User: The target is an FKBP-type peptidyl-prolyl cis-trans isomerase from Sphingomonas: MRVRSLFVVALAMLSPVAVEAQTAPVVGDPVALFLQHNRSADHAVIETASGLQYKVLTPGSEALHPTADDVALVMYKGSLTDGTVFDQSERPTPMAISEVVPGFSEALTLMARGAKYRVWIKPSLGYGDQATGPIPANSVLVFDIEMIDWKTRAELMEMRQRAQAPVTPTVPPPAK

The starting minibinder is: MIEELLKYIYSKLDIFSEETVIKLSLFAYIMKKKYDESSSPEEKKKTVEELYEYFEEKRKKIQ

Modelled complex:
Amino acid sequence: MRVRSLFVVALAMLSPVAVEAQTAPVVGDPVALFLQHNRSADHAVIETASGLQYKVLTPGSEALHPTADDVALVMYKGSLTDGTVFDQSERPTPMAISEVVPGFSEALTLMARGAKYRVWIKPSLGYGDQATGPIPANSVLVFDIEMIDWKTRAELMEMRQRAQAPVTPTVPPPAK
Amino acid sequence: MIEELLKYIYSKLDIFSEETVIKLSLFAYIMKKKYDESSSPEEKKKTVEELYEYFEEKRKKIQ
């Protein structure tokens, strides 16, 4: 049986954690610096536990807001931090809330019907380190979102069923 | 009118994925509400056209 105490000491001296600490100072991370400044420069900006940042432009008309399982109808405009627009809805656009990037999905779940938010989505909640069409790698996404309406999937399925159902035959009352 | 278009759209839902059906259902609901609330024949016509265009976009993609 080998004596492992020397290996453990040597392994601790070479641990990846120690090497990472030596390289830890990430001075000038432009994403982190932008988001830190964005939060500190405007007290109306709120940051969630995930790191999503948002500002309420219009709070909406209800206390209820959707969950990730629901369907939203939105108008939106997406831009980079330099103001370059990469996408903009031309008409109300239905979205399954769970199908969009995580930061956008979270933002929708915060919004009541009729709300308008400005949202800053860090890369880890967006498209990450992959360039995606007009969006460069490691981009912070800025969205202005209007929540026109939202419905649960159950509500939409019930509405579809009623629209397709024939006039219901009635079950005769039981004889006594 | 919008009632006839809605009947046609709902009769075609089986060609779409469930995801497309729920999106189309929400859009159709909102377009019908907008149509019913409009007092202008021109606005009603635009609403019907908008619903038809959305439906055709989805049908052409076969989702």
């Amino acid at each position: 049986m080998r004596v492992r105490s020397l290996f453990v000491v040597a392994l601790a001296m070479l641990s990846p954690v120690a090497v990472e600490a030596q390289t830890a100072p990430v001075v000038g991370d432009p994403v982190a610096l932008f988001l830190q400044h964005n939060r500190s420069a405007d007290h109306a900006v709120i940051e969630t536990a995930s790191g999503l940042q948002y500002k309420v432009l219009t709070p909406g008309s209800e206390a209820l807001h959707p969950t990730a399982d629901d369907v939203a109808l939105v108008m939106y405009k997406g831009s980079l931090t330099d103001g370059t627009v990469f996408d903009q809805s031309e008409r109300p656009t239905p979205m399954a809330i769970s199908e969009v990037v995580p930061g956008f999905s979270e933002a929708l779940t915060l919004m009541a019907r009729g709300a308008k938010y400005r949202v800053w989505i860090k890369p880890s909640l967006g498209y990450g380190d992959q360039a995606t069409g007009p969006i460069p790698a490691n981009s912070v996404l800025v969205f202005d979102i209007e929540m026109i309406d939202w419905k649960t999937r159950a509500e939409l399925m019930e509405m579809r069923q009623r629209a397709q159902a024939p006039v219901t035959p009635t079950v005769p009352p039981p004889a006594k | 009118m919008i009632e006839e278009l809605l009947k046609y759209i709902y009769s075609k839902l089986d060609i779409f994925s469930e995801e497309t059906v729920i999106k189309l259902s929400l859009f159709a609901y909102i377009m019908k509400k907008k149509y019913d609330e409009s007092s202008s024949p021109e606005e009603k016509k635009k609403t019907v056209e908008e619903l038809y265009e959305y439906f055709e976009e989805k049908r052409k993609k076969i989702q």

Where do they meet?

Expert: The binder's second helix lies across the target's strand residues Val71, Ala72, Leu73, Pro94 and Met95, and its helical Leu156 and Arg160. The first helix reaches the target's Arg160, Ala163 and Gln164, and the third its Arg91 and Pro94. All structures and binding effects here, however plausible, are computed rather than measured.

User: What happens to binding when the binder carries Val21Gln, Leu26Ile and Glu50Met?

Expert: It is predicted to stay level, so the starting design remains the reference. Gln21 hydrogen-bonds to the target's Arg160, where valine packed. Ile26 keeps leucine's contacts and adds the target's Pro94 and Trp150, while Met50 rests on Arg91, which glutamate only grazed. Individual effects cannot be separated.

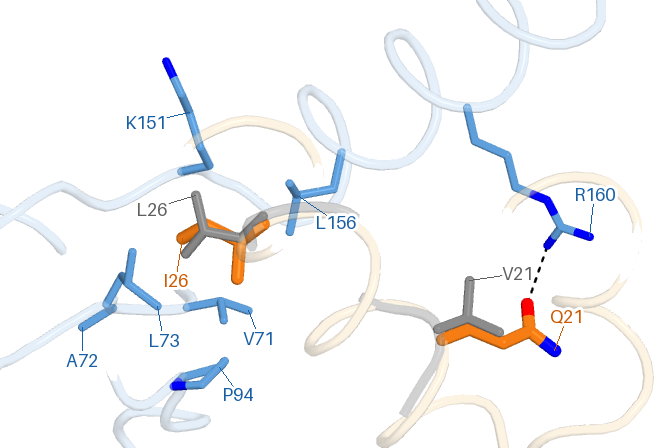
Leu26Ile and Val21Gln near the target's Val71, Leu73 and Arg160, with old side chains gray, new ones orange and target residues blue. Only one of the repeated predictions is pictured each time, with dashes for its possible hydrogen bonds; only those that persist from model to model count as bonds in the text.

User: Does the Glu19Asp design lose affinity?

Expert: No, predicted affinity is preserved, and the reference stands. Either acid sits near the target's Glu99, so shortening the side chain leaves like charges together.

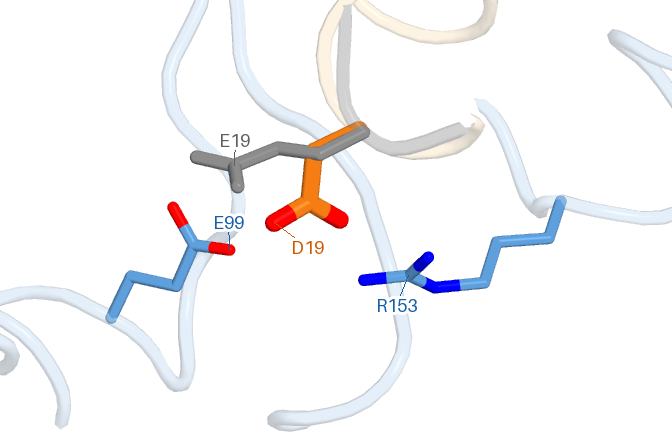
Glu19Asp near the target's Glu99 and Arg153, with the old binder laid onto the new pose.

User: Would Glu19Arg with Lys23Asn and Tyr29His bind better or worse than the reference?

Expert: Far worse, by prediction, and I set it aside. The design has no reliable placement, so its contacts are unknown. It removes Lys23's salt bridge to the target's Glu99 and replaces Tyr29, which lay against Lys151 and Met159. Either could matter, as could Arg19.

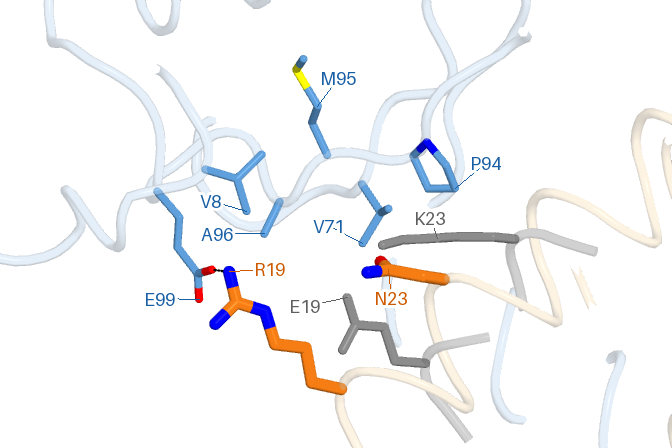
Lys23Asn and Glu19Arg near the target's Pro94, Met95 and Glu99.

User: How does binding respond to Leu13Phe?

Expert: It probably stays level, leaving the reference unchanged. Both side chains lie against the target's Arg160, and the ring finds no additional partner.

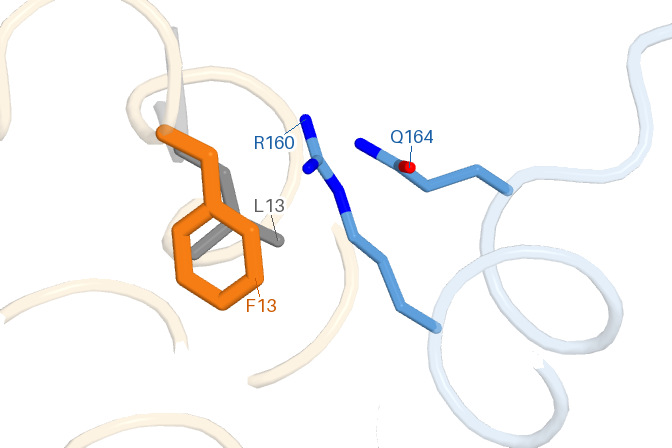
Leu13Phe beside the target's Arg160 and Gln164.

User: Does Leu26Val cost affinity?

Expert: Yes, the predicted loss is large, so leucine stays. Leu26 nestles among the target's Val71, Ala72, Leu73, Lis151 and Leu156, whereas the valine design's position is uncertain. Isoleucine was tolerated alongside other changes, suggesting that valine is too small for this largely nonpolar patch.

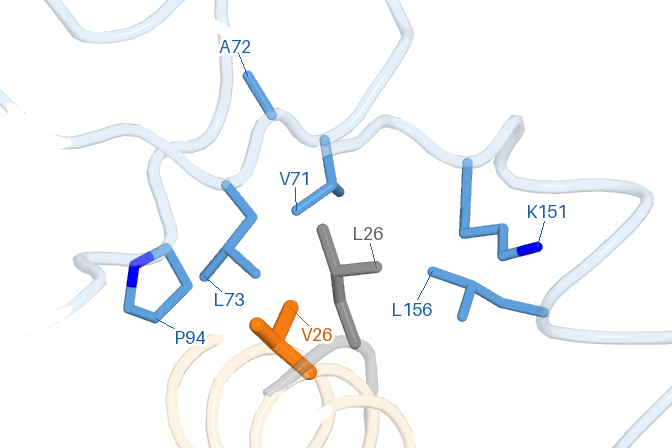
Leu26Val among the target's Val71, Ala72, Leu73 and Leu156.

User: Is Tyr54Trp better or worse?

Expert: Worse; predicted binding drops, and tyrosine stays. Tyr54, in the third helix, rests on the target's Pro94. The larger indole may not fit there, though the modelled complex is too uncertain to tell.

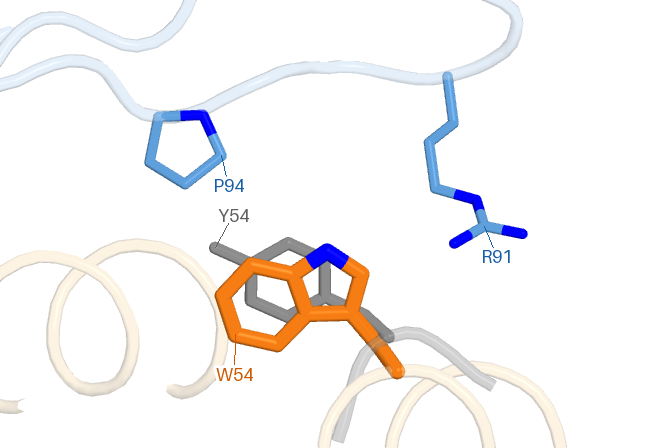
Tyr54Trp beside the target's Arg91 and Pro94.

User: What happens with Ser25Pro?

Expert: Binding probably deteriorates, so the reference holds. Ser25 touches the target's Leu156, while the proline design has no dependable pose. Proline lacks a backbone amide hydrogen and may distort the main binding helix.

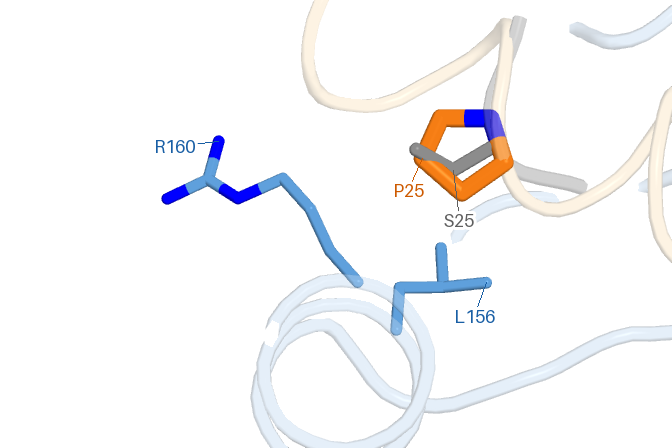
Ser25Pro near the target's Leu156 and Arg160.

User: Does Glu57Ala lose affinity?

Expert: Yes, affinity is predicted to fall, and glutamate is retained. Alanine cannot form its salt bridge with the target's Arg91, and the binder's Phe27 also loses touch with Pro92. The charge pair may steady this edge of the interface.

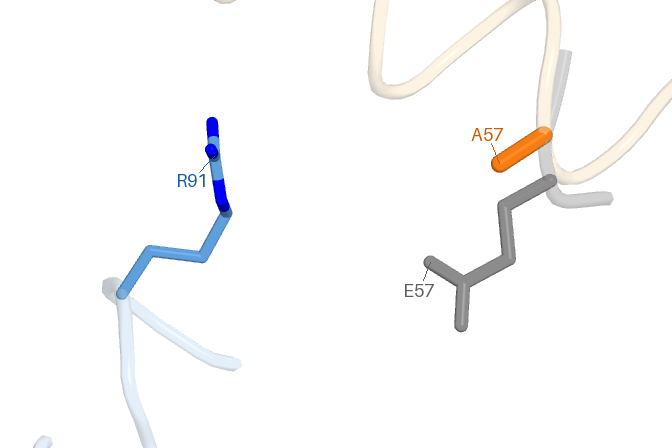
Glu57Ala opposite the target's Arg91.

User: I'm considering Lys23Glu. Better or worse?

Expert: Far worse in the predictions, so lysine stays. It lies along the target's Pro94 and Met95 and pairs with Glu99. No trustworthy pose emerges with glutamate, which plausibly turns attraction into repulsion.

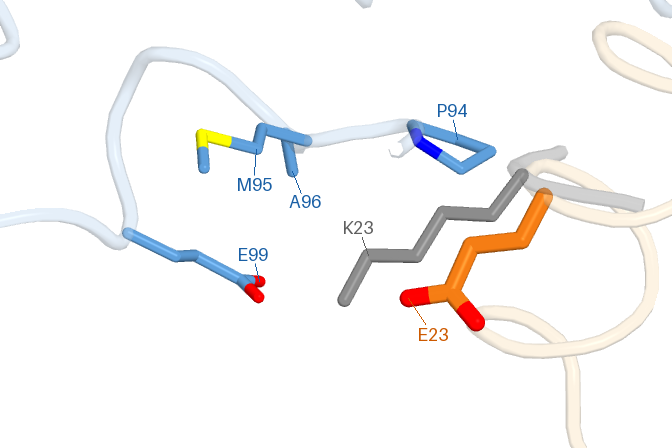
Lys23Glu near the target's Pro94, Met95 and Glu99.

User: What does Ser25Leu do to binding?

Expert: It probably improves greatly, and this design becomes the reference. Serine touched only the target's Leu156; leucine reaches Arg160 too. The binder's Asp14 gains a salt bridge to that arginine, although Lys23 loses contact with Met95. A larger nonpolar side chain that also favors helices likely fits better against the target's helix.

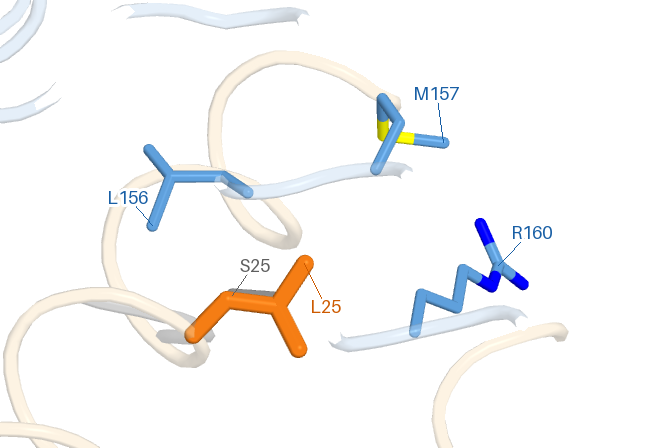
Ser25Leu beside the target's Leu156, Met157 and Arg160.

User: Does adding Leu13Val, Asp14Ser and Glu19Asp lose affinity?

Expert: Yes, predicted affinity falls, and none carries forward. Val13 still touches the target's Arg160, but Ser14 gives up the salt bridge to it, and the binder's Val21 loses that contact too. Asp19 lacks the bridge to the target's Arg153 that Glu19 makes in the current reference. The lost charge pairs are plausible causes, though neither is isolated.

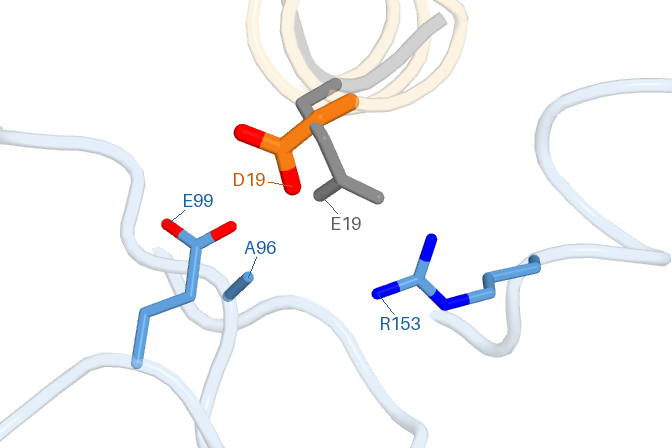
Glu19Asp near the target's Ala96, Glu99 and Arg153.

User: Are Ile22Val, Ile30Glu and Thr47Ile together better or worse?

Expert: Better; predicted binding improves, and all three enter the reference. Val22 keeps the target's Val71 and trades Arg153 for Leu156. Glu30 still touches Leu73, but brings a like charge near Asp149, which isoleucine packed against. Neither side chain at 47 makes steady target contact. The contacts do not clearly explain the gain, and no single change earns the credit.

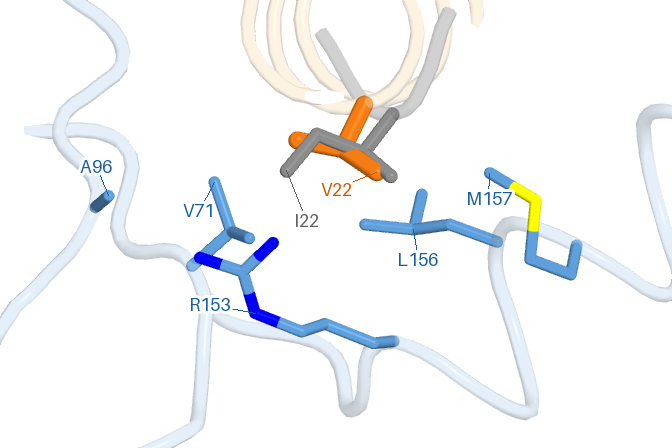
Ile22Val near the target's Val71, Arg153 and Leu156.

User: What happens when the binder carries Leu13Tyr?

Expert: Binding probably deteriorates, so leucine remains. In this reference it touches the target's Arg160 and Gln164, while tyrosine keeps only Arg160. Phenylalanine was tolerated earlier, so ring size alone is a doubtful explanation; the hydroxyl or the altered background may matter.

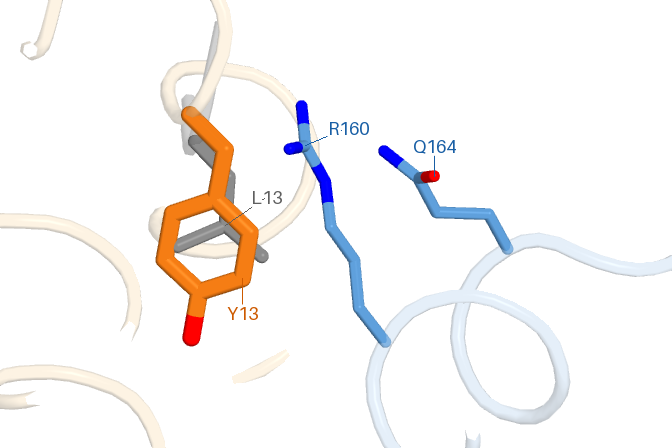
Leu13Tyr beside the target's Arg160 and Gln164.

User: Does Glu30His lose affinity?

Expert: No, it is predicted to gain affinity, and becomes the reference. Histidine keeps the target's Leu73, adds Pro92 and removes the negative charge near Asp149. Both added packing and reduced repulsion may help.

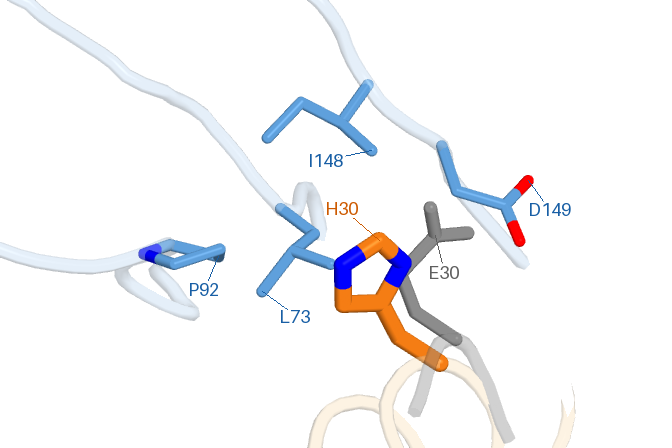
Glu30His among the target's Leu73, Pro92, Ile148 and Asp149.

User: Is Leu24Ile better or worse?

Expert: Neither; predicted binding is about the same, and the reference stands. Although in the binding helix, neither side chain steadily touches the target. The binder's Glu50 loses contact with the target's Arg91, without evident cost.

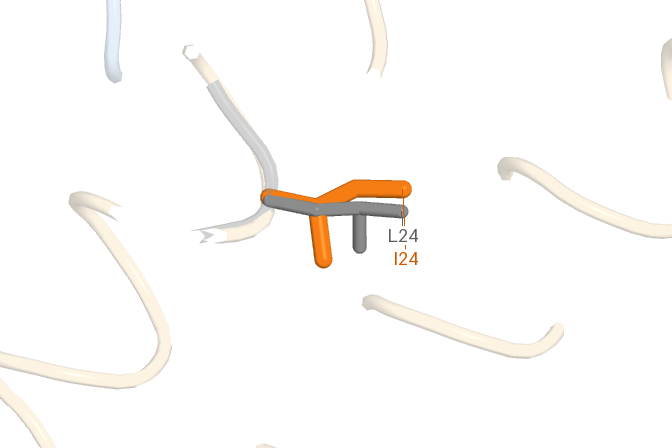
Leu24Ile, with no target residue close enough to draw.

User: What about binding with Glu3Asp?

Expert: It probably stays level, so glutamate stays. This first-helix position has no lasting target contact with either acid.

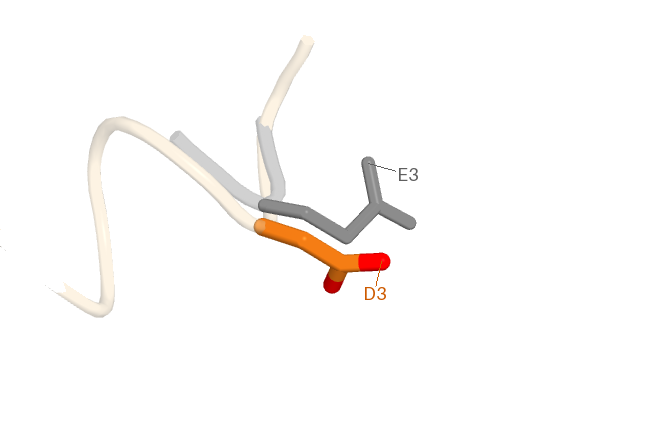
Glu3Asp, with no target residue near enough to show.

User: Which design is best overall?

Expert: The one carrying Ile22Val, Ser25Leu, Ile30His and Thr47Ile. It is predicted to bind far better than the start, with a confidently modelled interface.

Its sequence is: MIEELLKYIYSKLDIFSEETVVKLLLFAYHMKKKYDESSSPEEKKKIVEELYEYFEEKRKKIQ

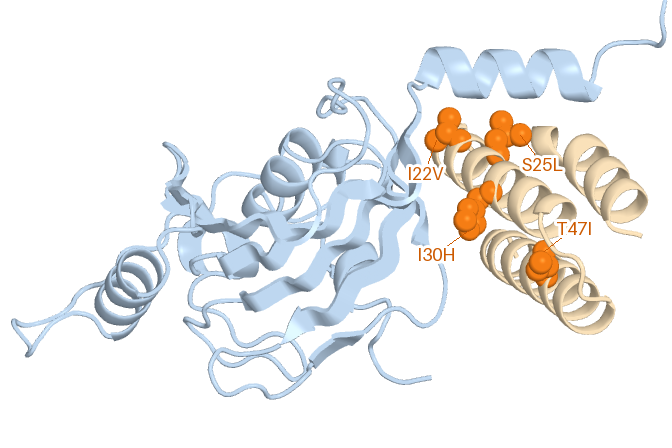
The whole final complex, with the target pale blue, the binder pale orange and side chains differing from the start as orange spheres.

User: What does this target want from a binder?

Expert: The predictions favor a nonpolar center on the second helix: Leu25 against the target's Leu156 and Arg160, and a leucine-sized side chain at 26 against Val71, Ala72 and Leu73. Around it, the binder's Val22, Phe27, Tyr29 and Tyr54 add packing, while histidine suits position 30 better than glutamate.

They also favor complementary charges, chiefly the binder's Lys23 opposite the target's Glu99, and its Glu57 opposite Arg91. The binder's Asp14 and Glu19 pair with Arg160 and Arg153, though their separate contributions are less certain.

In the binder, the predictions argue against valine at 26, proline at 25, glutamate at 23, alanine at 57, tryptophan at 54 and tyrosine at 13. Conservative changes away from the target, at 3 and 24, offer no predicted gain.